# Nanobody mutations against a GYD family protein

The target is a bacterial GYD family protein.

Target sequence: MALYMTQFSYSSDAWAALAKRPEDRGKVFGALVERFGGKFHDIYYCFGDYDGLVMYEAPDNATAAAIVVAATSPGHLKATKTTPLFTMSDAMELLRRAGGVSYRAPA

Starting nanobody, numbered sequentially along its chain: QLQLVESGGGLVQAGGSMRLSCAASGSLGNSLVGWHRQAPGKQRELVAAIVEGKIIYDDSVKGRFTISRDNTKNTVYLQMNSLKVEDTAVYYCARFDWDDDRLKAYWGQGTQVTVSS

The two are predicted to dock like this:
């Protein structure tokens, strides 16, 4: 299982619909993730270029892509950006491996 | 500009079969491709997708629908068997590309499938 973050933005119509009838989008997205054999963690709304983000696990990149495709199908999302994540444990291993190698930059 | 054109839709009796085709104006390559549908009064939903050789179906169509692609013809197919009235919808072909970790979607105009009882 790999860890993913997907940032998302709603369309204006989606915001209007949510303001009129608020609902827990984390439960809806979580059910979708579970259907694909993944694990949903959290949803957060935020300021900035995106309106929020979801944290979840999926078996592989193909499954994560399929989850995002399914989530975008209704047309209520204006934009998404999906980022595979590394745990601190994963990052430590990667750094140990990198520290044993040199690389020459262009001069 | 990439264009997707669906064909093969129409009227069919329940229990029947139908094959949808989606012709792309350019190479599909290793793109994520799929079929989606929008039933009257409902939101568009994923029906089937091909993602890096993995095939994914919505549970409502598993065992009845088969997605395939022919890269030499730049065409995606959806074979629909044992059709139900609930399968009545506009079917859309879609291609999805990653652009700097962002999902970029290309949609066809849709083809109507009507299943009569």

All structures and binding outcomes here are computed predictions, not laboratory measurements.

## Design 1: D101Y

Problem: With the starting nanobody as the template, what does D101Y in CDR3 do?

Solution: The mutation is predicted to be tolerated, and the template stays. Both residues lie against target K81 and share a backbone hydrogen bond with target T82, so the ring adds no new contact.

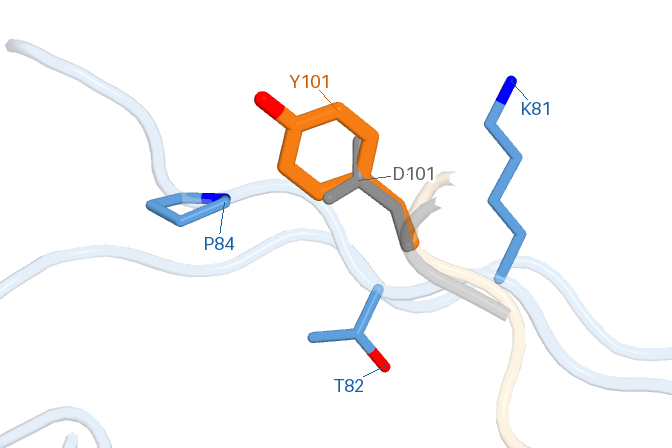
D101Y beside target K81, T82 and P84, with the old side chain gray, the new one orange and target residues blue. Only one of the repeated predictions is pictured each time, with dashes for its possible hydrogen bonds; the text counts only contacts that most of the models share.

## Design 2: K54R and F96L

Problem: How do K54R in CDR2 and F96L in CDR3 fare together?

Solution: The design ranks far worse and is dropped. In the template, K54 grazes target D60, A62 and T63, while F96 rests on target V69. The variant cannot be placed reliably on the target, so contacts cannot explain the loss, and neither mutation can be blamed alone.

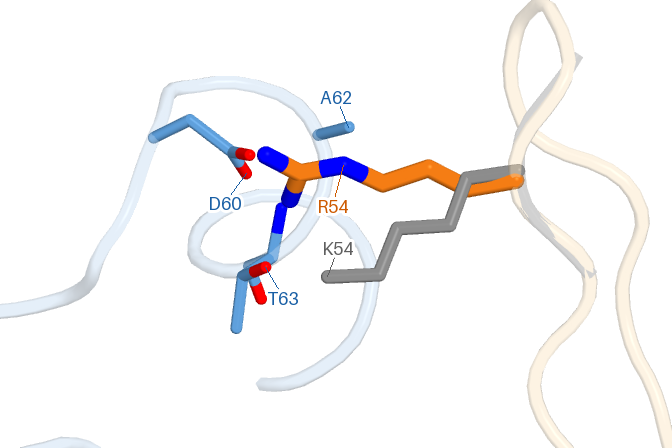
K54R near target D60, A62 and T63, with the variant superimposed on the template's pose.

## Design 3: D101G

Problem: What happens when D101G removes this CDR3 side chain?

Solution: Predicted affinity rises sharply, and this design becomes the template. G101 gives up packing against target K81 but keeps the backbone bond to target T82. Nearby, binder D100 gains a salt bridge to K81, and binder W98 reaches target V68. Glycine's flexibility may let the loop settle more favorably.

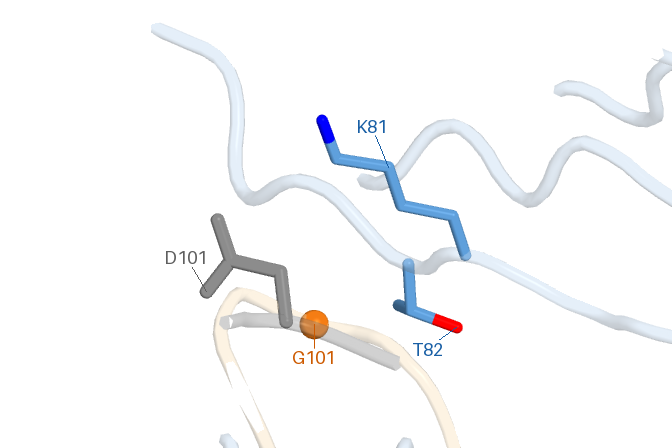
D101G beside target K81 and T82.

## Design 4: L32M and W98F

Problem: What follows from pairing L32M in CDR1 with W98F in CDR3?

Solution: The modelled interface improves, and both mutations are carried forward. Each position keeps its nonpolar partners on the target helix: A65 and V69 for M32, A65 and V68 for F98. Binder L103 leaves target V69 and gains a backbone hydrogen bond with target T80. This comparison alone cannot divide the credit.

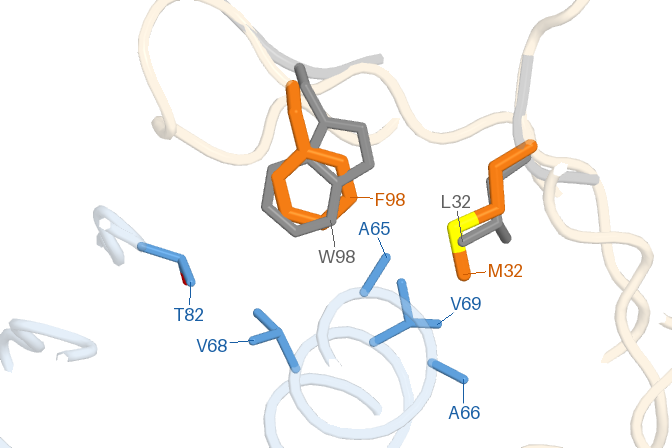
L32M and W98F among target A65, A66, V68, V69 and T82.

## Design 5: R102F

Problem: How does R102F, exchanging a CDR3 charge for an aromatic ring, affect predicted binding?

Solution: Predicted binding is reduced, so R102 stays. Phenylalanine still lies against target K81 and removes a close pairing of positive charges. However, binder D100 loses its salt bridge to K81, and binder H36 its packing against target S73. These losses may outweigh any relief from repulsion.

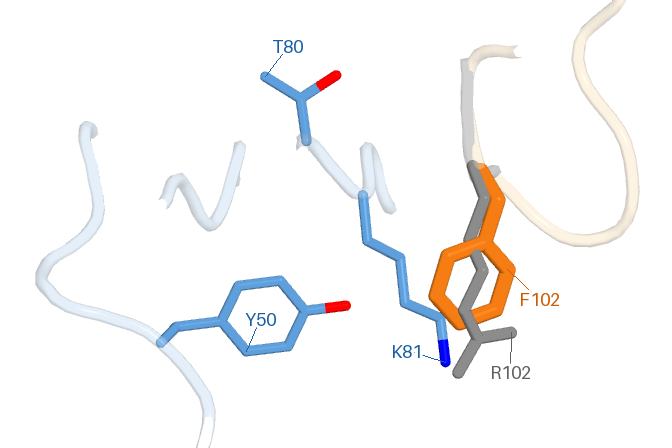
R102F near target Y50, T80 and K81.

## Design 6: M32L

Problem: Does restoring the CDR1 leucine with M32L matter?

Solution: The design ranks about the same, and the template keeps M32. Either side chain covers target A65 and V69. Because F98 is still present, this points to W98F as the source of the gain in design 4, perhaps because a smaller ring fits better.

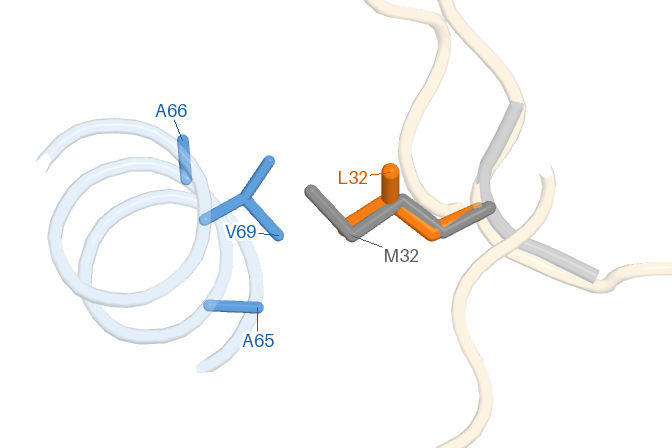
M32L beside target A65, A66 and V69.

## Design 7: F96M

Problem: What does F96M, replacing a CDR3 ring with a flexible chain, do?

Solution: Predicted binding is essentially unchanged, and the template stands. Methionine takes over the contact with target V69, suggesting that a ring is unnecessary. Binder R44 and E45 gain backbone hydrogen bonds to target S73, and binder F98 reaches V69, without evident benefit.

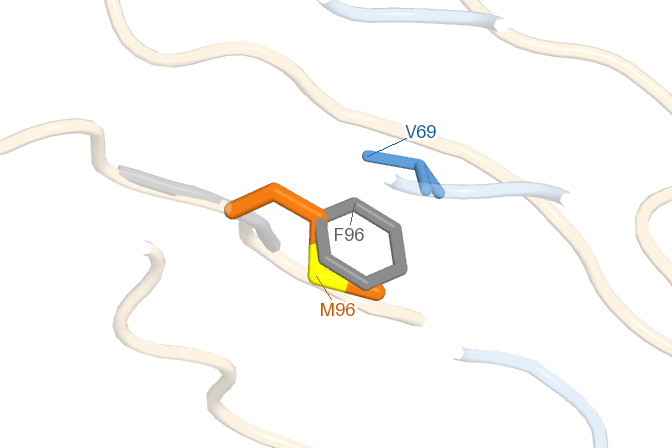
F96M beside target V69.

## Design 8: I56G

Problem: How does the template respond to I56G in CDR2?

Solution: Predicted affinity falls steeply, so I56 is retained. Isoleucine nestles against target F36, whereas glycine makes no lasting contact. The likely cost is lost hydrophobic packing, which a new contact between binder L46 and target V69 does not offset.

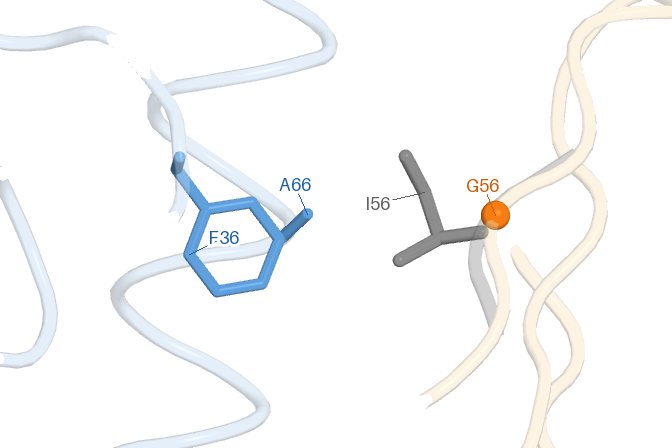
I56G near target F36 and A66.

## Design 9: F98V and L103Y

Problem: What results when F98V shrinks one CDR3 side chain and L103Y enlarges another?

Solution: The modelled interface deteriorates, and neither mutation is kept. V98 loses phenylalanine's hold on target A65 and V68. Y103 shifts from target T72 to A65, V68 and V69, keeping its backbone bond to T80. Binder M32 loses its helix contacts and H36 its packing on target S73, although binder V51 and W107 reach A65 and S73, respectively. Tyrosine may be a poor substitute for the original packing, but the two mutations' effects cannot be separated.

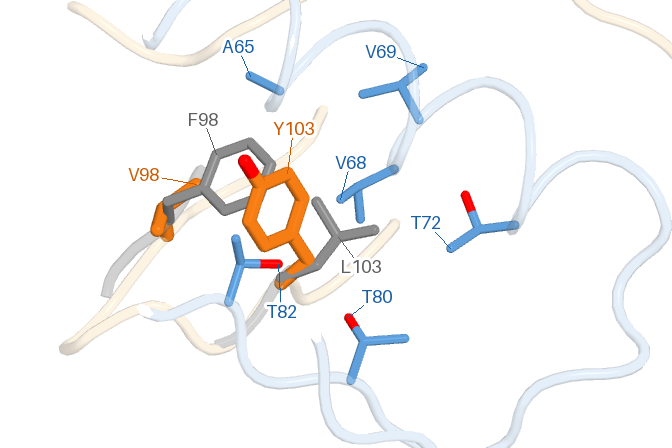
F98V and L103Y among target A65, V68, V69, T72, T80 and T82.

## Design 10: V51M

Problem: What comes of lengthening a CDR2 side chain with V51M?

Solution: Predicted affinity holds roughly steady, and V51 stays. Both residues touch target A62, so the extra length finds no additional partner.

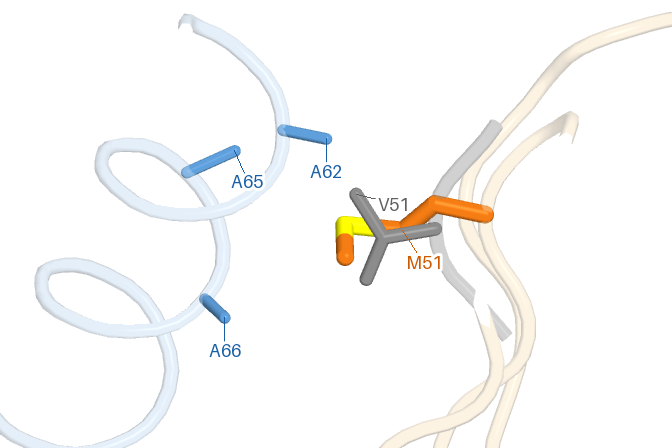
V51M near target A62, A65 and A66.

## Design 11: F96V

Problem: How does F96V, placing a small branched residue in CDR3, rank?

Solution: It ranks about level with the template, which is kept. Valine still reaches target V69, and the backbone bonds from binder R44 and E45 to target S73 appear again. Binder H36 stops packing against S73, and binder L103 trades target T72 for V68. These shifts seem to balance.

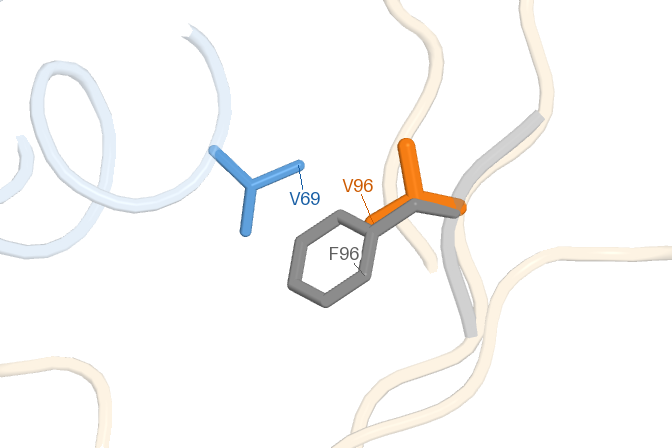
F96V beside target V69.

## Design 12: G101N

Problem: What is the effect of adding a polar side chain to CDR3 with G101N?

Solution: The mutation is predicted to be severely damaging, so G101 remains. Asparagine keeps the backbone bond to target T82 and even adds packing and another hydrogen bond there. Yet binder M32 loses target A65 and V69, while binder L103 loses its backbone bond to target T80 and gains V68 and V69. Since aspartate and tyrosine also trail glycine, a side chain here probably hinders the loop's fit.

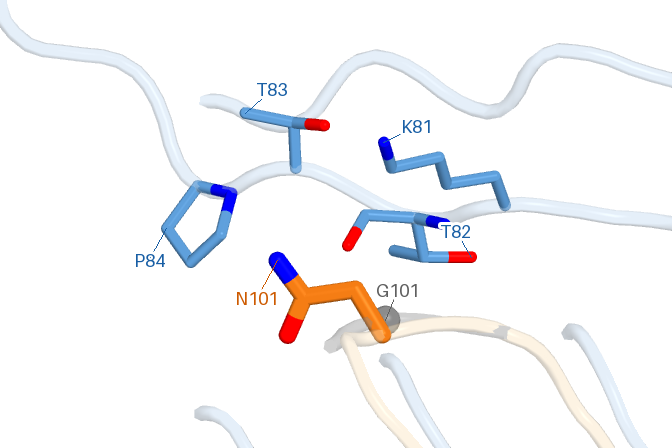
G101N beside target K81, T82, T83 and P84.

## Design 13: F96H

Problem: What happens when F96H puts a polar ring in CDR3?

Solution: Predicted binding is improved, making this design the template. Histidine keeps the contact with target V69. Binder R44 and E45 gain backbone bonds to target S73, while binder H36 loses its packing there. The same changes accompany F96V without benefit, so the contacts do not explain histidine's advantage.

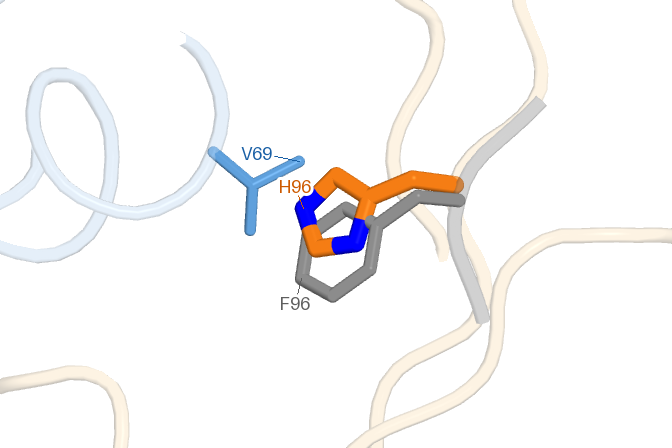
F96H beside target V69.

## Design 14: K54Y

Problem: How does K54Y in CDR2 alter the modelled interface?

Solution: It deteriorates greatly, and K54 is retained. In this template, lysine forms a salt bridge with target D60, lies against A62 and hydrogen-bonds to T63. Tyrosine instead meets target F36 and G37, while binder L46 and L103 pick up target V69. The added packing apparently cannot replace lysine's charged and polar contacts.

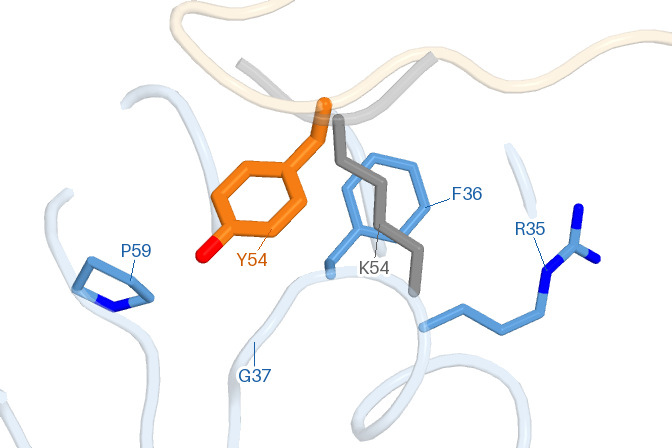
K54Y near target R35, F36, G37 and P59, with the template superimposed on the variant's pose.

## Design 15: D100E

Problem: Does D100E, lengthening a CDR3 acid by one carbon, make a difference?

Solution: The change is predicted to be tolerated, and D100 stays. Aspartate's salt bridge with target K81 gives way to a glancing contact, suggesting that this bridge is dispensable here.

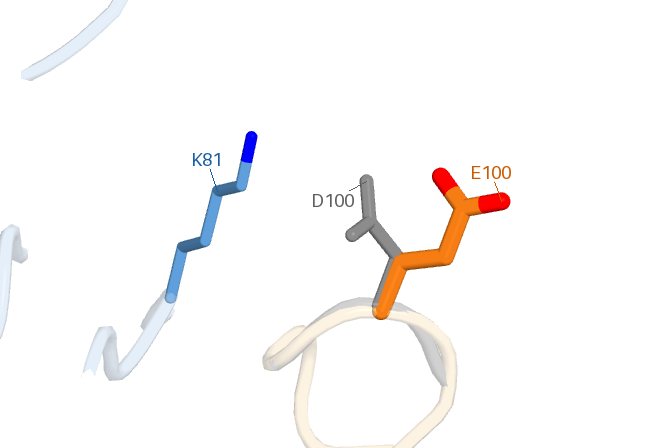
D100E beside target K81.

## Design 16: M32L

Problem: With binder H96 in place, what does M32L do?

Solution: Predicted binding is again about unchanged, so M32 stays. Both residues cover target A65, A66 and V69. Extra packing by binder H36 on target S73, and by binder L46 and F98 on V69, brings no clear advantage.

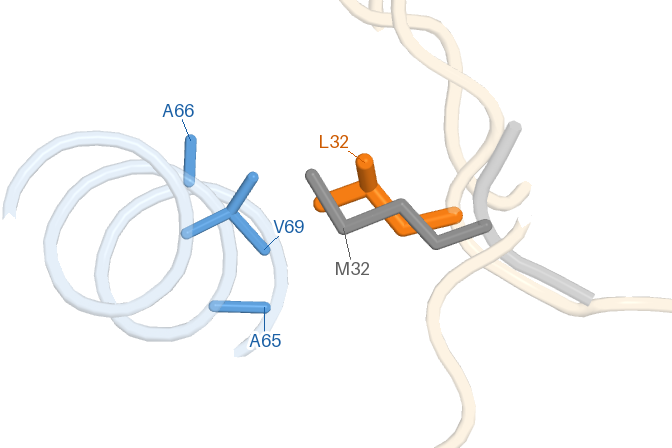
M32L near target A65, A66 and V69.

## What the predictions favor

Design 13 is the best overall. It carries L32M, F96H, W98F and D101G, ranks far better than the starting nanobody and has a confidently modelled interface.

Final sequence: QLQLVESGGGLVQAGGSMRLSCAASGSLGNSMVGWHRQAPGKQRELVAAIVEGKIIYDDSVKGRFTISRDNTKNTVYLQMNSLKVEDTAVYYCARHDFDDGRLKAYWGQGTQVTVSS

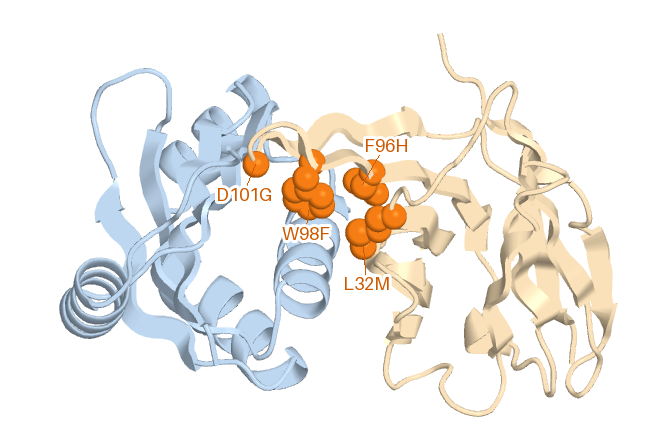
The final complex, with the target pale blue, the binder pale orange and side chains that differ from the start as orange spheres.

Against the target's helical patch of A65, A66, V68 and V69, the predictions favor nonpolar cover: methionine or leucine at binder position 32 and phenylalanine at 98. Histidine ranks best at 96, with phenylalanine, methionine and valine about equal behind it. Binder framework residues H36 and Q43 to L46 extend the interface over target A70, S73 and P74.

In CDR2, the predictions favor lysine at 54, facing target D60 and T63, and hydrophobic isoleucine at 56, against target F36. Position 51 accepts valine or methionine. Along the target strand from T80 to T82, they favor backbone pairing through binder G101 and L103, with either acidic residue at 100 and arginine over phenylalanine at 102.

The changes to avoid, on these predictions, are a side chain at binder position 101, glycine at 56, tyrosine at 54, and the pairs K54R with F96L and F98V with L103Y. Added contacts alone are a poor guide, so each mutation is best judged by what the whole modelled interface keeps and loses.